# Designing a minibinder for a Vibrio splendidus phage tail protein

Target sequence: MAVITIAGEQLIARKQQAKQPLVIREFVLAYVPNLDPLIPPRRDQSLPTSGQIVFRSAPTRSACVNGNEVVYSLILDNTVGNFQFNWLGLVSEEGVLISANHMVVQS

Starting binder, 93 residues: GSAPSHYPAPARVNGRRIAFFSILPRVDKDELEESRREYKRDVRRFLEEDEELAEFGFDLDGIEEVIDEIFDEIEESGSFDGLLIHFFFPYAN

The two are predicted to dock like this:
Amino acid sequence: MAVITIAGEQLIARKQQAKQPLVIREFVLAYVPNLDPLIPPRRDQSLPTSGQIVFRSAPTRSACVNGNEVVYSLILDNTVGNFQFNWLGLVSEEGVLISANHMVVQS
Amino acid sequence: GSAPSHYPAPARVNGRRIAFFSILPRVDKDELEESRREYKRDVRRFLEEDEELAEFGFDLDGIEEVIDEIFDEIEESGSFDGLLIHFFFPYAN
Repeated sequence: MAVITIAGEQLIARKQQAKQPLVIREFVLAYVPNLDPLIPPRRDQSLPTSGQIVFRSAPTRSACVNGNEVVYSLILDNTVGNFQFNWLGLVSEEGVLISANHMVVQS
Repeated sequence: GSAPSHYPAPARVNGRRIAFFSILPRVDKDELEESRREYKRDVRRFLEEDEELAEFGFDLDGIEEVIDEIFDEIEESGSFDGLLIHFFFPYAN
């Protein structure tokens, strides 16, 4: 289940009004114990604790499809190690958690 | 362990902003081209069949071109454990 956070909505609205791009600094992957992937994240959520964060990295690619659509991607290869995650978030260059996603545990 | 395919529900902001996450499970290199075609088909179907998403008139050909660029990068890297795609539609008029 995915949400855009309240802080993310506010940042996106400011960027749109100012006609400035939203820039994603990093993907954050975490393992949150006892996470139910069917329950949406809280919209006022902050990042998981540092002990729960298992990986973070700048996007491998960001691409503008048109003036209104941007795709951010992260490619994980077999050199990044083996870990499990059930939580994914995007953090802006301003340090704002834009979105959060609860998922079935991935490896 | 391999992860299952995941096409999350879109997230909305102010009724017009769309974001969704897609996780491509691990595939062998010789399955990569089939995965590319399947992923493009699934994304197009998702964007066309969802009542709210279809109203936005996404540039589906442009989205598929970006998907192709991502898969080309995966092929050049020579390895693949997962692909995380997050679509933002931060401004809708």

The target is a phage tail protein from Vibrio splendidus, or possibly one domain of it. In the starting model, binder strand 3 forms backbone hydrogen bonds with the target strand running from Val70 to Leu76. Binder helix 3 lies across the target's Ala63, Val65, Val71 and Ile75 and makes salt bridges to its Arg61. Every structure here, and every verdict on whether a mutation helps, harms or maintains binding, comes from computation rather than measurement.

## The paired strands and their surroundings

The first candidate puts tyrosine in place of Asp59, phenylalanine in place of Leu84 and tyrosine in place of Phe88. It is predicted to bind more weakly than the starting design. Originally these residues touch the target's Val65, its Phe27 and Leu74, and its Leu22 and Tyr72, respectively. The larger replacements may crowd these surfaces, but the candidate cannot be positioned reliably enough to tell.

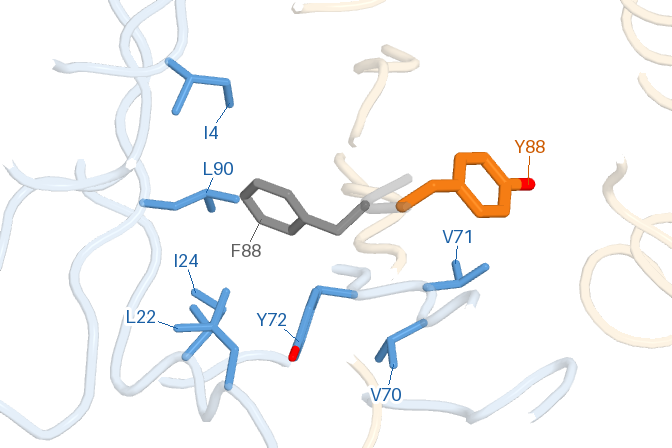
Tyrosine (orange) in place of Phe88 (gray), overlaid on the earlier pose, with target residues including Leu22, Val70 and Tyr72 in blue. Throughout, dashed lines are the polar contacts of just the one model drawn; only those that persist from model to model count as bonds in the text.

With tyrosine in place of Phe20, glutamine in place of His86 and tyrosine in place of Phe87, predicted affinity is far higher. The binder shifts, and Tyr87 inherits His86's backbone bond to the target's Tyr72. Whereas Phe87 touched the target's Val71, Tyr87 lies against Tyr72, Leu88 and Leu90 and hydrogen-bonds to Ser99 and Asn101. Gln86 now covers the target's Val71 and bonds to Ser73, while position 20 has no lasting contact before or after. The realigned strand plausibly fits better, though no single mutation can be credited. This becomes the best design so far.

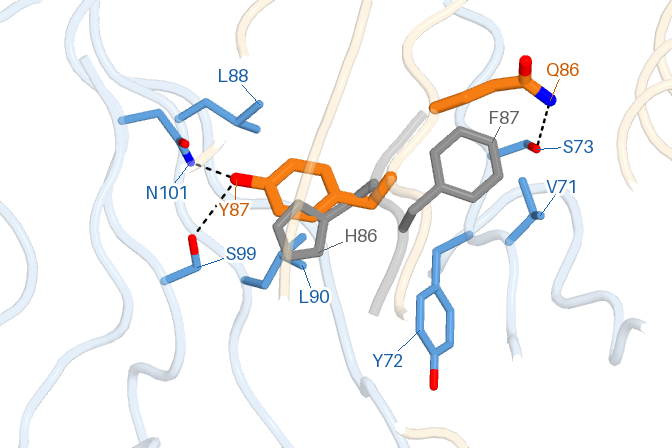
Tyrosine in place of Phe87 and glutamine in place of His86, beside the target's Val71, Tyr72, Ser73, Ser99 and Asn101.

Phenylalanine in place of Tyr7 leaves predicted binding essentially unchanged. Either ring rests on the target's Met103, suggesting that the hydroxyl adds little. Tyrosine stays.

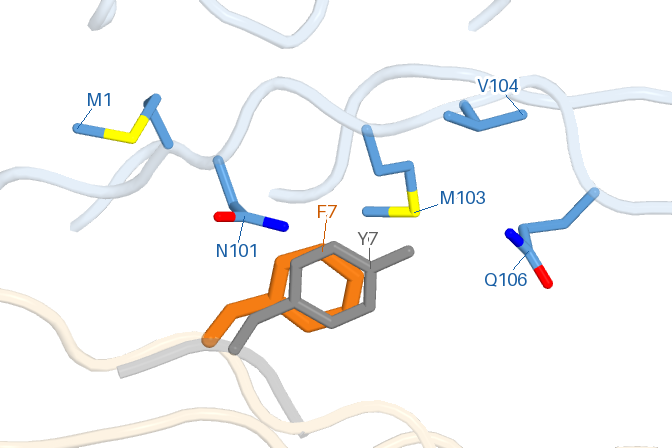
Phenylalanine in place of Tyr7, near the target's Asn101 and Met103.

## Helix 3, strand 2 and nearby loops

The next candidate has histidine in place of Gly57, tyrosine in place of Glu69 and phenylalanine in place of Leu83, and it is inferior by the score. Position 57 still only grazes the target, and Phe83 keeps leucine's contacts with the target's Leu76 and Phe85 while adding Ser107. Tyr69 lies against the target's Arg61 but cannot form glutamate's salt bridge, a possible cause of the decline.

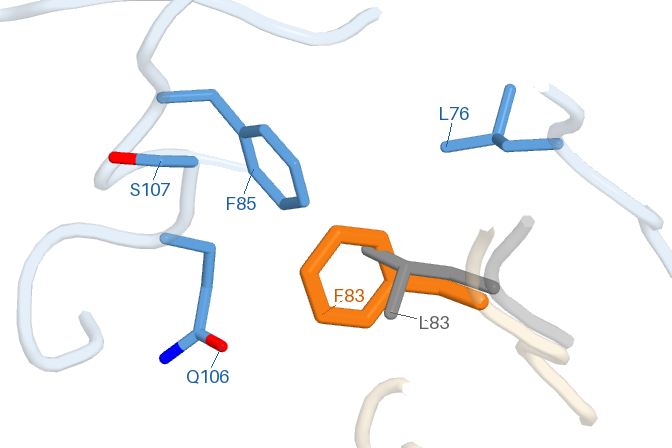
Phenylalanine in place of Leu83, with the target's Leu76, Phe85 and Ser107.

Glutamine in place of Arg12 makes no appreciable difference to predicted affinity and is not kept. The arginine has no stable partner in this pose, and glutamine merely brushes the target's Glu9.

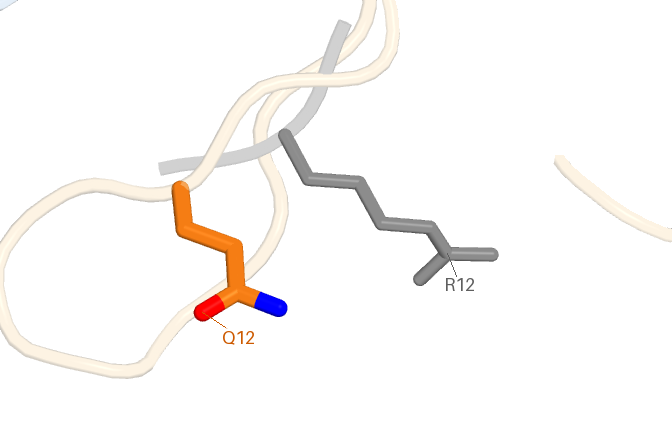
Glutamine in place of Arg12, with the old binder overlaid on the new pose and no target residue near enough to draw.

When tyrosine in place of Glu69 is tested alone, the modelled interface deteriorates sharply. A hydrogen bond to the target's Arg61 replaces the salt bridge, and the binder shifts, pulling its Phe21 off the target's Asn101 and Met103. Both candidates carrying Tyr69 suggest that a neutral ring is a poor substitute for a negative charge beside this arginine.

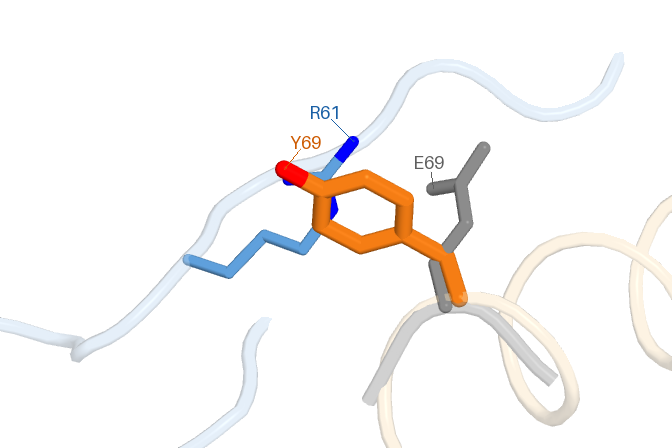
Tyrosine in place of Glu69, next to the target's Arg61.

Combining lysine in place of Arg12, leucine in place of Phe21 and glutamate in place of Gln86 reduces predicted binding. Position 12 remains unengaged. Leu21 loses the ring's contacts with the target's Asn101 and Met103, while Glu86 still bonds to the target's Ser73 but packs against it less. Either the smaller side chain at 21 or the new charge at 86 could be responsible.

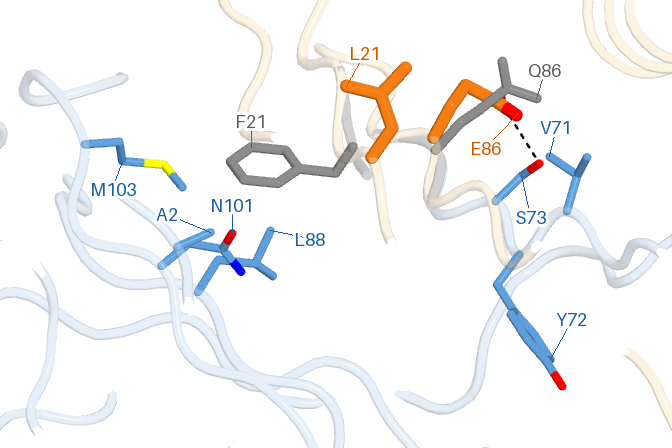
Glutamate in place of Gln86 and leucine in place of Phe21, with the target's Val71, Ser73, Asn101 and Met103.

A candidate with proline in place of Phe21 is predicted to bind much more weakly. Proline touches the target's Asn101 but no longer reaches Met103. Like leucine, it offers less surface than phenylalanine, and its missing backbone NH may also disturb binder strand 2.

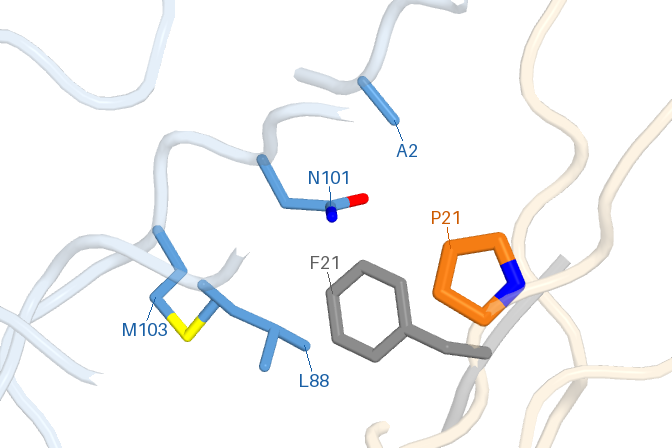
Proline in place of Phe21, near the target's Asn101 and Met103.

With asparagine in place of Ser79, predicted binding holds level. Both small polar side chains touch and hydrogen-bond to the target's Asp77, so they appear interchangeable. Serine is retained.

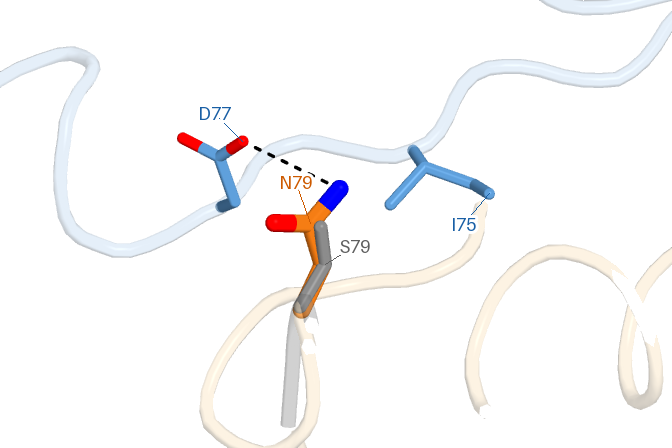
Asparagine in place of Ser79, beside the target's Ile75 and Asp77.

## Around the far end of strand 3

Alanine in place of Pro90 improves the modelled interface. Proline only skims the target's Asn68 and Glu69, whereas alanine settles against that glutamate. The pose shifts: binder Val13 and Asn14 reach the target's Ile12 and Ala13, and binder Arg16 bonds to Asn68, although Phe21 leaves Asn101 and Met103. Removing proline's backbone constraint may let the strand lie more comfortably. This is now the best design so far.

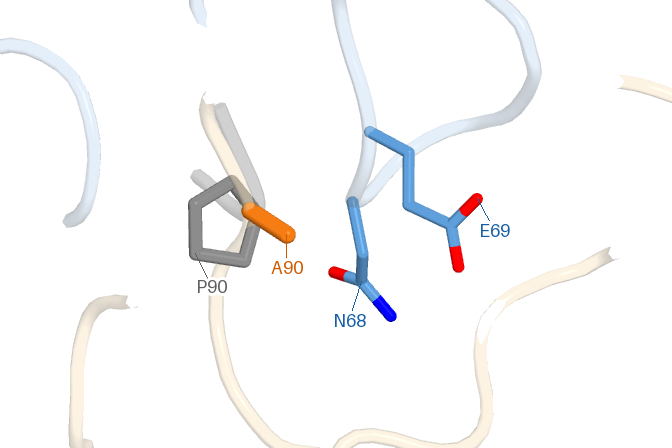
Alanine in place of Pro90, with the target's Asn68 and Glu69.

Predicted affinity is about the same with isoleucine in place of Phe89, so phenylalanine remains. The backbone bond to the target's Val70 survives, and the side chain exchanges the target's Ile12 and Leu22 for Tyr72. One hydrophobic contact seems to compensate for another.

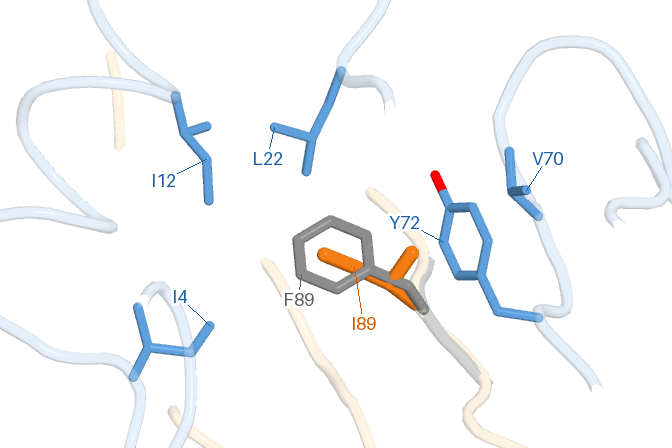
Isoleucine in place of Phe89, among the target's Ile12, Leu22, Val70 and Tyr72.

Methionine in place of Phe58, asparagine in place of Asp59 and glutamine in place of Phe88 together give a candidate that is far inferior by the score. Met58 meets the target's Glu69 more closely, Asn59 trades packing on the target's Val65 for a hydrogen bond to its backbone, and Gln88 bonds to that same Glu69 while still touching Val71. Elsewhere, binder Arg16 loses its bond to the target's Asn68. Giving up two aromatic rings may cost more than the new polar bonds return, but the effects cannot be separated.

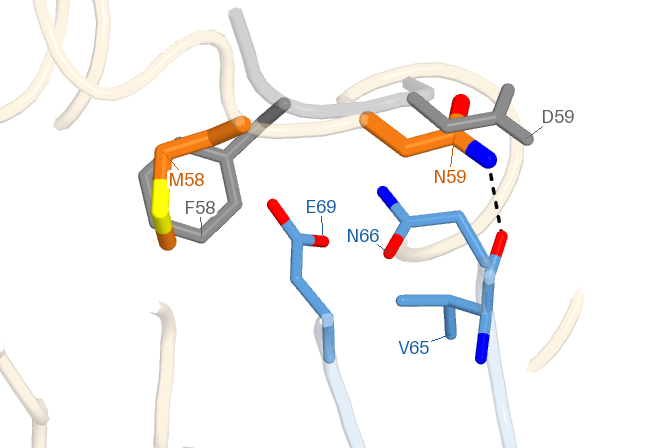
Asparagine in place of Asp59 and methionine in place of Phe58, near the target's Val65, Asn66 and Glu69.

## The flanking loops and adjoining strands

With asparagine in place of Val13, the binder is predicted to bind more tightly. Valine sits against the target's Glu9 and Ile12, whereas asparagine hardly reaches Glu9, so the local contacts do not explain the gain. It may come from rearrangement nearby: binder Tyr7 picks up the target's Asn101 and Met103, and binder Ala9 meets Ala2, even as Asn14 and Arg16 lose contacts. This candidate takes over as the best design so far.

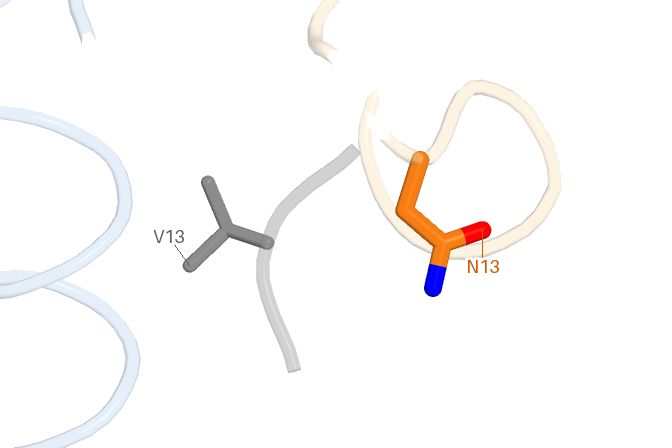
Asparagine in place of Val13, with the old binder superimposed on the new pose and no target residue within drawing range.

Glycine in place of Ala11, leucine in place of Arg12 and threonine in place of Ser79 leave predicted binding much as it was, and none is adopted. Gly11 loosens alanine's contact with the target's Glu9, while Leu12 adds packing there and preserves arginine's backbone bond to it. Thr79 loses the hydrogen bond to the target's Asp77 but gains contact with Ile75. These small changes may cancel.

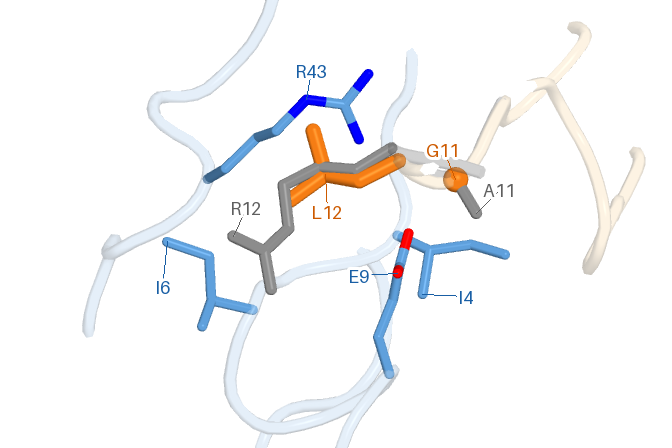
Leucine in place of Arg12 and glycine in place of Ala11, near the target's Ile4, Glu9 and Arg43.

Predicted affinity is much lower with glutamine in place of Gly82. Glycine scarcely meets the target, while glutamine lies against the target's Ile75, Leu76 and Asp77 and bonds to the Leu76 backbone. However, the binder shifts, its Tyr7 leaving the target's Met103 and its Ala9 leaving Ala2 and Val3. The loop may need glycine's small size or flexibility, with local gains paid for elsewhere.

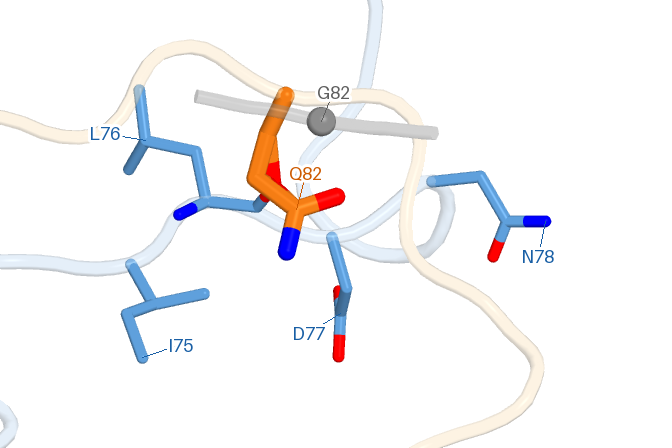
Glutamine in place of Gly82, beside the target's Ile75, Leu76 and Asp77.

Methionine in place of Pro8 reduces predicted binding. Proline lightly touches the target's Ala2, and methionine finds no consistent partner. Binder Ala11 replaces Ala9 against the target's Ala2 and Val3, which suggests that proline helps hold this segment in position.

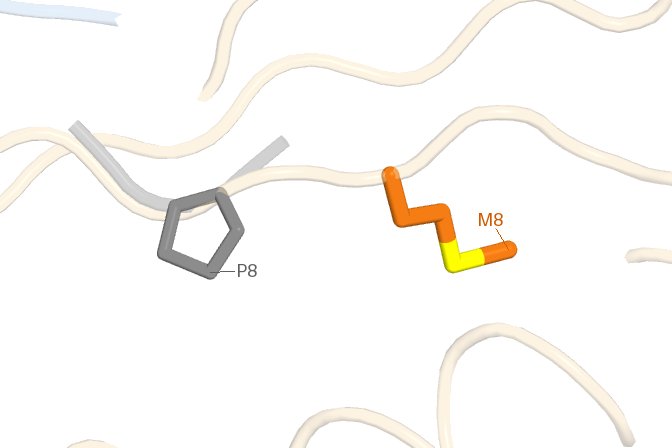
Methionine in place of Pro8, with the old binder overlaid on the new pose and no target residue close enough to show.

Phenylalanine in place of Tyr87 scores about equally and is not carried forward. The hydrogen bond to the target's Ser99 disappears, but the backbone bond to Tyr72 and packing on Tyr72, Leu90 and Ser99 remain. In this setting the hydroxyl seems dispensable.

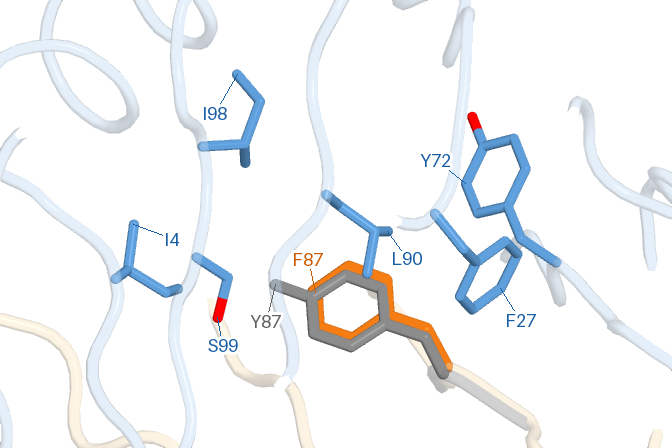
Phenylalanine in place of Tyr87, among the target's Tyr72, Leu90 and Ser99.

## The interface as a whole

The best design overall carries Asn13, Tyr20, Gln86, Tyr87 and Ala90. It has a confidently modelled interface and is predicted to bind far more tightly than the starting design.

Its sequence is: GSAPSHYPAPARNNGRRIAYFSILPRVDKDELEESRREYKRDVRRFLEEDEELAEFGFDLDGIEEVIDEIFDEIEESGSFDGLLIQYFFAYAN

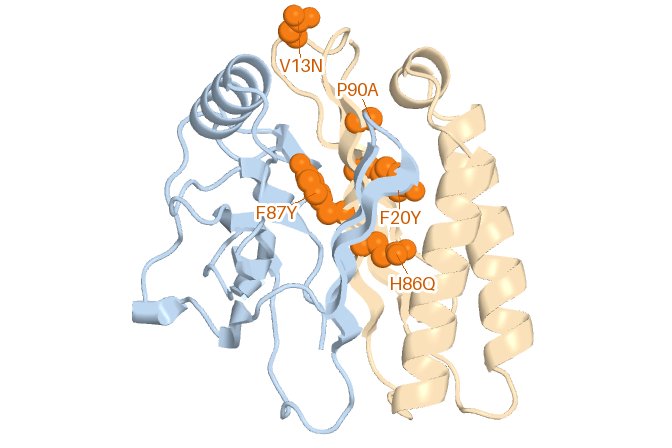
The final complex, with the target pale blue, the binder pale orange and side chains that differ from the start as orange spheres.

The predictions favor a binder strand paired with the target's Val70 to Leu76 through the backbones of binder residues 83, 85, 87 and 89. Hydrophobic side chains accompany that pairing: Leu83 on the target's Phe85, Ile85 on its Phe27 and Leu74, either aromatic ring at 87 on its Tyr72 and Leu90, and phenylalanine or isoleucine at 89. On the strand's other face, the preferred design has neutral, polar Gln86 at the target's Ser73 and Phe88 over its Val71, though neither is tested alone.

Around this core, the models favor a negative charge at binder position 69 facing the target's Arg61, phenylalanine at 21, and alanine over proline at 90. They also prefer proline at 8, asparagine at 13 and glycine at 82, probably for their influence on backbone shape. Positions 12 and 79 tolerate several side chains, and 7 accepts either ring. The changes to avoid are tyrosine at 69, proline at 21, glutamine at 82 and methionine at 8. Extra contacts at a mutated residue are no guarantee of higher predicted affinity when the rest of the binder moves in response.